# Designing a minibinder against a DUF211 domain-containing protein

This site on a DUF211 domain-containing protein mixes acidic side chains with small nonpolar patches, spread over strands, loops and a helix. A binder must cover the nonpolar surface without stranding charged groups away from water or a partner. All structures and binding effects described here were computed, and none was measured in an experiment.

Target sequence: MARGIRLLVLDVLKPHQPMVTDLALGLSELEGVDGVNITLVEIDKETENVKITIMGDNLDYEEIVRTIEEFGGVVHSIDMVAAGKRIIEEEETPQDKLEEY

The starting design, a 64-residue minibinder, was the first lead: MRRKYSEAELEHYVYLLEQQIEETEERLANAGEEEAEHVAQLLEQLITMYDYFKRLYEEVLAAQ

In silico complex, binder last:
């Protein structure tokens, strides 16, 4: 059933063209991808900083990066990854006490 | 107005873009005719972003 990498959240620097709509569609066509969200975080003179959230099953990180690179983007960080049968939320389990952040 | 990028962020962006440019230059050197135009466009875009961040980085260093 669901296995491998199922969620990736990436911070990406990209040129203004091609637009985020083209990138989202290109990523959505990759094997294993169920959905793509691209949120524009910052626009600058020559660049855009975007957050790309990808959900699916058995996601191929290297293929995703190569696709981003074909659209001129550069991945500068992985903010989140979830793998396995269950996605574990950032909050601890109900049995754990919250500690200060 | 406040600066959008920290010195550390600029240094990191410049580093990443340098690495991607190097890889893309190597890819272009090995590209066939049909692929070469696309790779050259990628390289041009990377260099544009690099020049922008490199200028910002140098400005931050000079202001210290």
């Amino acid at each position: 059933m669901a296995r491998g990498i199922r969620l990736l959240v990436l911070d990406v620097l990209k040129p203004h063209q091609p637009m985020v709509t083209d990138l989202a569609l290109g990523l959505s066509e990759l094997e294993g991808v169920d959905g793509v969200n691209i949120t524009l975080v910052e626009i600058d003179k020559e660049t855009e900083n975007v957050k790309i959230t990808i959900m699916g099953d058995n996601l191929d990180y290297e293929e995703i990066v190569r696709t981003i690179e074909e659209f001129g983007g550069v991945v500068h960080s992985i903010d989140m990854v979830a793998a396995g049968k269950r996605i574990i939320e950032e909050e601890e389990t109900p049995q754990d006490k919250l500690e200060e952040y | 107005m406040r600066r959008k990028y920290s010195e550390a962020e600029l240094e990191h962006y410049v580093y990443l873009l340098e690495q991607q440019i190097e890889e893309t230059e190597e890819r272009l050197a090995n590209a066939g005719e049909e692929e070469a135009e696309h790779v050259a466009q990628l390289l041009e875009q990377l260099i544009t972003m690099y020049d922008y961040f490199k200028r910002l980085y140098e400005e931050v260093l000079a202001a210290q």

Each variant was made from the current lead and compared with it. Substitutions always refer to the binder.

## Y13D/L17V

In the binder's first helix, Y13 packed against target H76, while L17 only grazed target V74. The double substitution ranked far worse, and no reliable bound arrangement emerged. Putting a charge in place of an aromatic ring may have spoiled the packing on the target's strands, although the shorter valine could also have contributed.

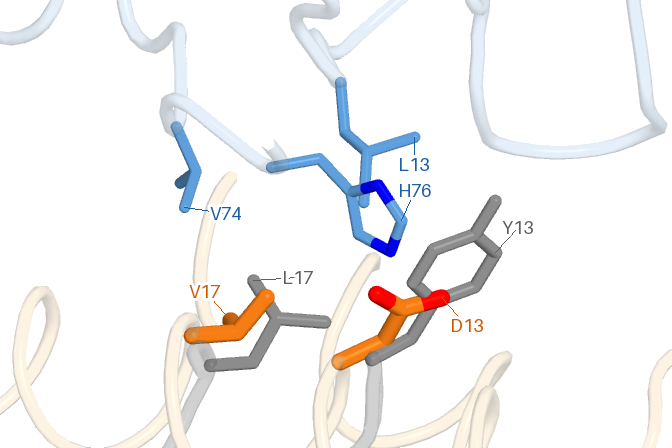
Y13D/L17V near target L13, V74 and H76, with old side chains in gray, new ones in orange and target residues in blue. Only one of the repeated predictions is pictured each time, with dashes for its possible hydrogen bonds; the text follows the consensus of the predictions, so the two can differ.

## M49Y

M49, in the binder's second helix, lay against target K14, P15 and T47. Tyrosine was computed to be strongly unfavorable, leaving the model unable to place the binder with confidence. A flexible methionine can follow an uneven surface, where a broad, rigid ring probably did not fit.

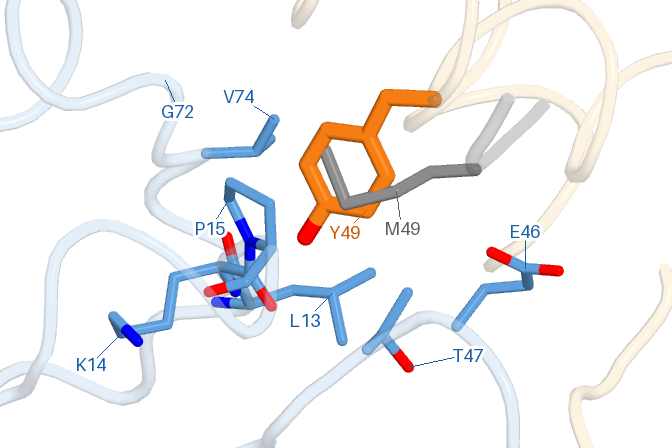
M49Y beside target L13, K14, P15, E46, T47, G72 and V74.

## M49I/F53Y

This variant changed M49 together with F53, which rested on target L13 and T47 one helical turn away. It ranked worse. I49 kept target P15 and T47 but lost K14, while Y53 retained the ring's packing and added a hydrogen bond to T47. Binder Q45 and T48 also lost packing, so the new bond may not have repaid a looser fit.

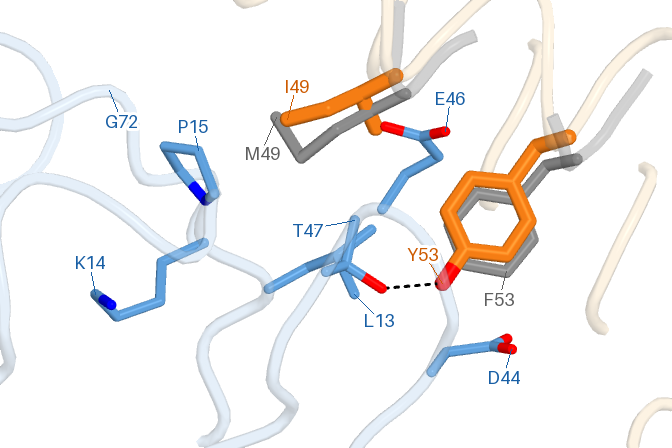
M49I/F53Y beside target L13, K14, P15, D44, E46, T47 and G72.

## E9R/Q45N

Binder E9, in the first helix, had no lasting contact. Q45, in the second, packed on target P15 and hydrogen-bonded to the backbone of target Q17. The pair was predicted to strengthen binding and became the current lead.

R9 formed a salt bridge with target D11 and a hydrogen bond with target N49, and binder H12 gained packing and a hydrogen bond at target H76. N45 kept only the P15 contact. The new charge pair is a plausible explanation, but neither substitution was tested alone.

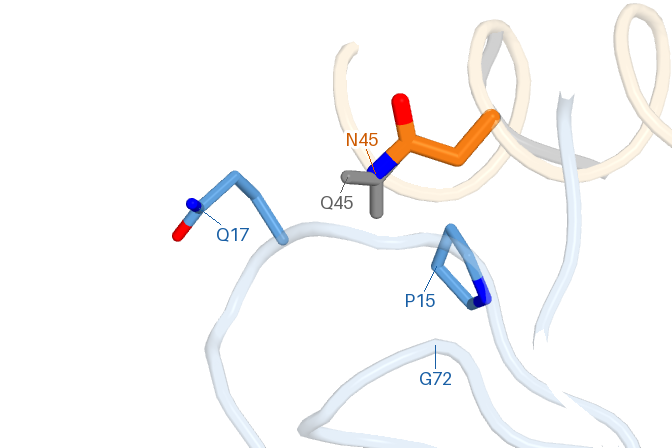
Q45N beside target P15, Q17 and G72.

## K4I/R27V

K4, in a loop near the binder's N terminus, formed salt bridges with target E42 and D44 and a hydrogen bond to the backbone of target I43. R27, in the first helix, paired with target E70. Replacing both ranked far worse. Neither new side chain held a contact, and binder H38 lost its hydrogen bond to E70. The likely cost was leaving acids unpartnered at both ends of the site.

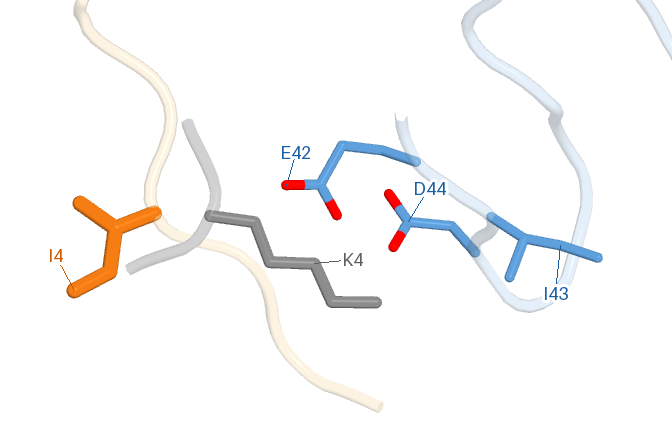
K4I beside target E42, I43 and D44.

## R9T/Y13V

Binder R9 engaged target D11 and N49, and in the current lead Y13 covered target L13 as well as H76. Shortening both was predicted to weaken binding greatly. V13 still touched both partners, but T9 merely brushed H76, and binder H12 lost its hydrogen bond there. New contacts from binder L17 and Q20 apparently could not offset the missing salt bridge and smaller packing surface.

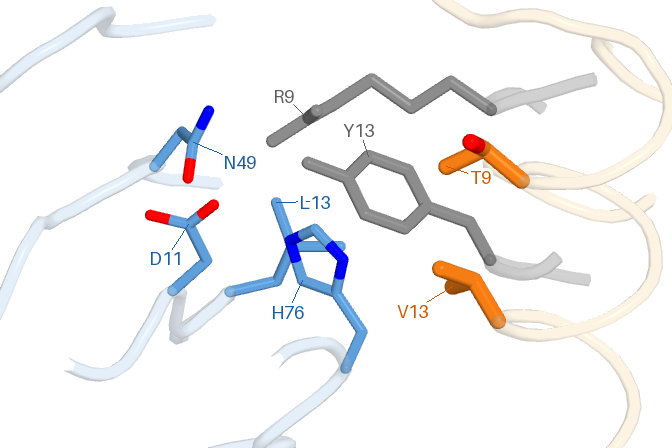
R9T/Y13V beside target D11, L13, N49 and H76.

## H38L/L42H

From the binder's second helix, H38 hydrogen-bonded to target E70 and L42 packed against it. This variant was computed to be highly unfavorable and gave no dependable model of the complex. With no contacts to inspect, the cause could not be assigned to either position.

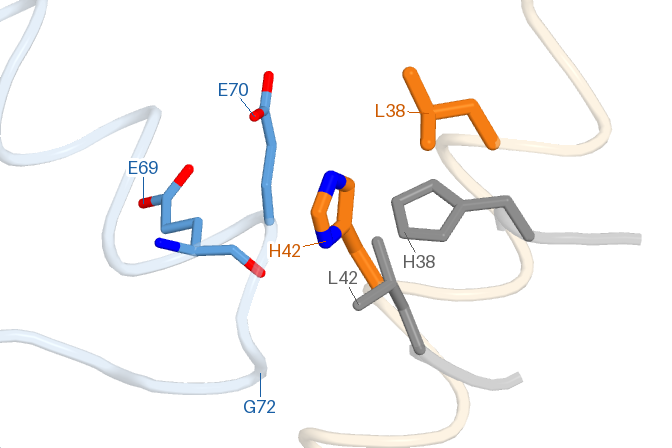
H38L/L42H beside target E69, E70 and G72.

## K4T

Here the lysine that bridged target E42 and D44 was replaced alone. Threonine ranked worse. It made no persistent contact, although neighboring binder R3 picked up a salt bridge to E42. A short, neutral side chain presumably could not supply the reach and charge of lysine, and R3 compensated only in part.

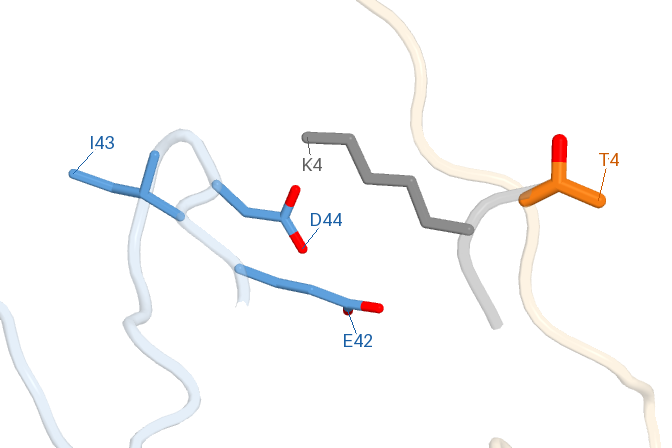
K4T beside target E42, I43 and D44.

## L42D

Binder L42 had rested against target E70. Aspartate was predicted to weaken binding sharply. D42 scarcely reached E70, and both the R27 salt bridge and the H38 hydrogen bond to that glutamate disappeared. Repulsion between the carboxylates probably disturbed the surrounding interface.

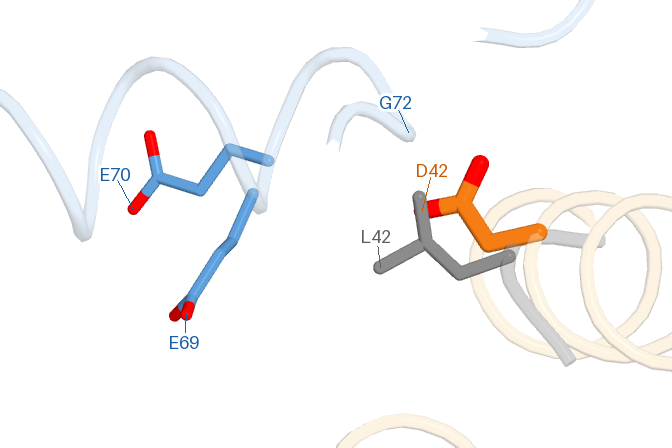
L42D beside target E69, E70 and G72.

## R9E/F53H

This variant returned R9, the partner of target D11 and N49, to glutamate, and put histidine in place of the phenyl ring on target L13 and T47. It ranked far worse. H53 kept those packing partners, but E9 held no contact and binder K4 let go of target E42. Lost charge pairing and a more polar ring against leucine may both have mattered.

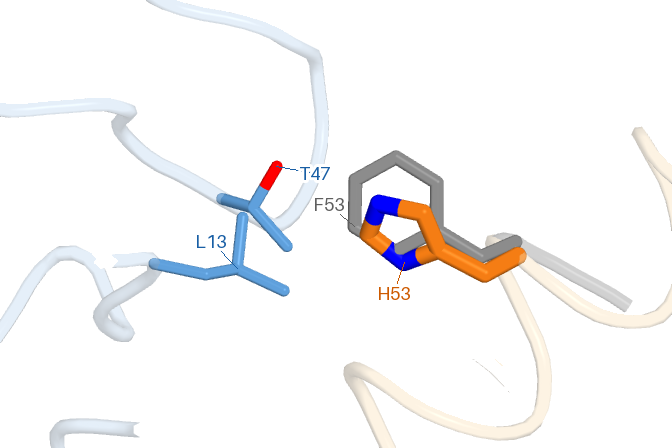
F53H beside target L13 and T47.

## D51N

Binder D51, in the second helix, had no steady partner on the target. Asparagine ranked about the same and was not carried forward. It too stayed out of contact, suggesting that the charge here mattered little to the interface.

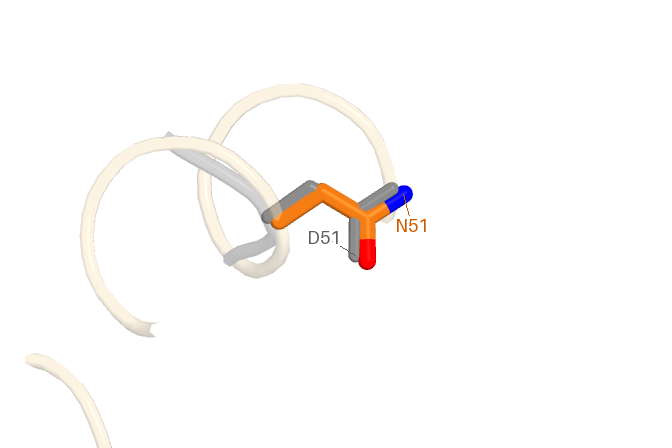
D51N, with no target residue near enough to be drawn.

## Y13W

Binder Y13 lay across target L13 and H76. The larger tryptophan was computed to be unfavorable. It kept both contacts and also reached target V12, so the contacts did not explain the outcome. Tyrosine may simply have matched the shape of this patch better than the larger or smaller residues tried.

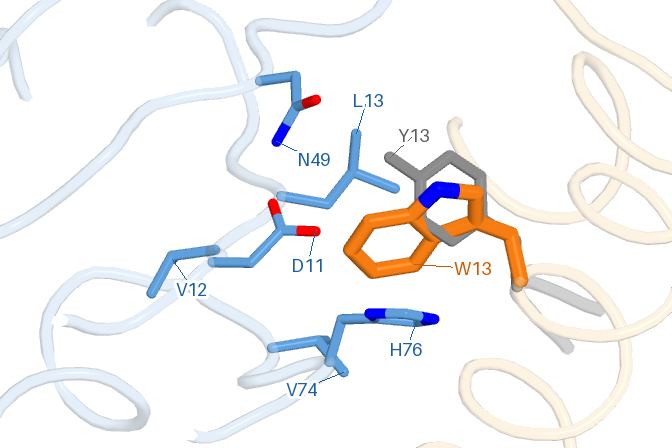
Y13W beside target D11, V12, L13, N49, V74 and H76.

## Q20R/E37A

Q20, in the binder's first helix, packed on target E69 and V74, whereas E37, in the second, had no regular contact. The variant ranked better and took over as the current lead. R20 preserved the packing and added a salt bridge to E69, while A37 remained out of contact. Arginine's long stem and charged tip seem suited to a valine beside a glutamate, though removing the binder's acidic E37 may also have helped.

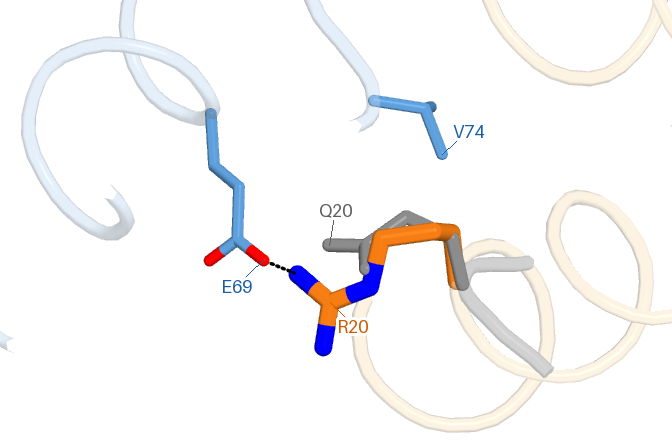
Q20R beside target E69 and V74.

## H12R/R20E

In the first helix, binder H12 packed against and hydrogen-bonded to target H76, and R20 paired with target E69. Changing both was computed to be very unfavorable. R12 hardly touched H76. E20 still packed on target E69 and V74 but now set like charges together. That repulsion and the lost histidine contact were both likely costs.

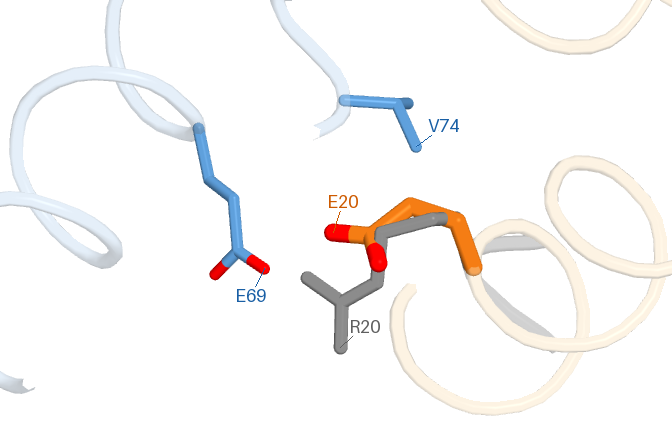
R20E beside target E69 and V74.

## H38F

Binder H38 offered a hydrogen bond to target E70. Phenylalanine was predicted to strengthen binding, and this variant became the current lead. F38 packed on E70 instead, while binder L42 lost its packing there and binder L16 left target H76. The ring may have covered the glutamate's nonpolar stem well enough to outweigh the hydrogen bond, with R27 still pairing the charge.

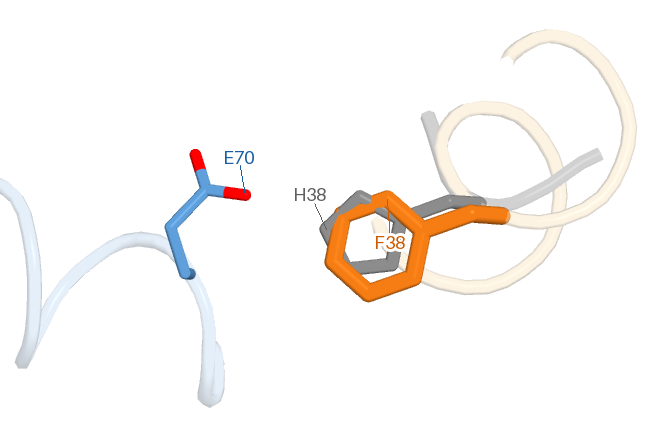
H38F beside target E70.

## K4R/Y52H

Binder K4 engaged target E42, I43 and D44. Y52, in the second helix, hydrogen-bonded to D44 and lay along the target loop from D44 to E46. The double substitution ranked worse and was not kept. R4 held no stable contact despite its charge, and H52 kept the hydrogen bond but lost target K45. Lysine's geometry, tyrosine's larger ring, or both probably fitted this region better.

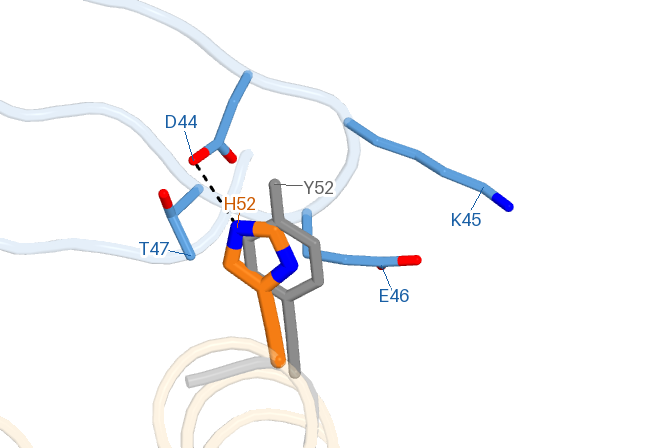
Y52H beside target D44, K45, E46 and T47.

## The final design

The best design carried E9R/Q45N, Q20R/E37A and H38F. It ranked far better than the start, and its interface was modelled with confidence.

Final sequence: MRRKYSEARLEHYVYLLEQRIEETEERLANAGEEEAAFVAQLLENLITMYDYFKRLYEEVLAAQ

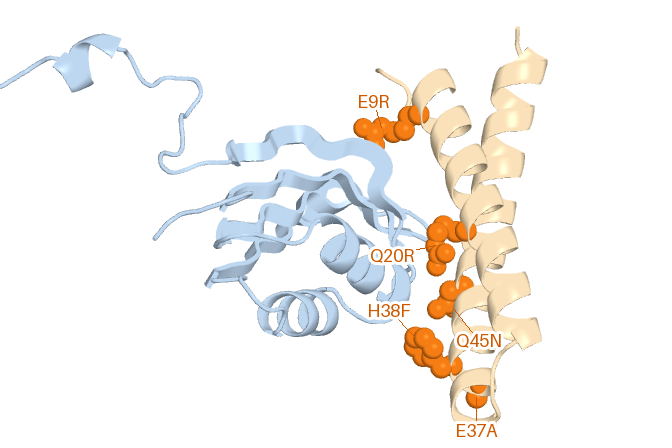
The final complex, with the target in pale blue, the binder in pale orange and side chains that differ from the start as orange spheres.

## What this target wants from a binder

The predictions favored positive side chains opposite the target's acids: binder K4 at E42 and D44, R9 at D11, R20 at E69 and R27 at E70. Only K4 was tested alone, so the others rested on paired substitutions and modelled contacts.

Between these charges, the predictions favored closely fitted packing. Binder H12 and Y13 covered target H76, flexible M49 lay over target K14, P15 and T47, and F53 met target L13 and T47. Y52 suited the target's D44 loop, and position 38 preferred phenylalanine to histidine against target E70.

The models argued against acids facing the target's E69 and E70, especially at binder position 42, against shortening K4, and against extra bulk at binder positions 13 and 49. An added contact did not by itself make a design rank better.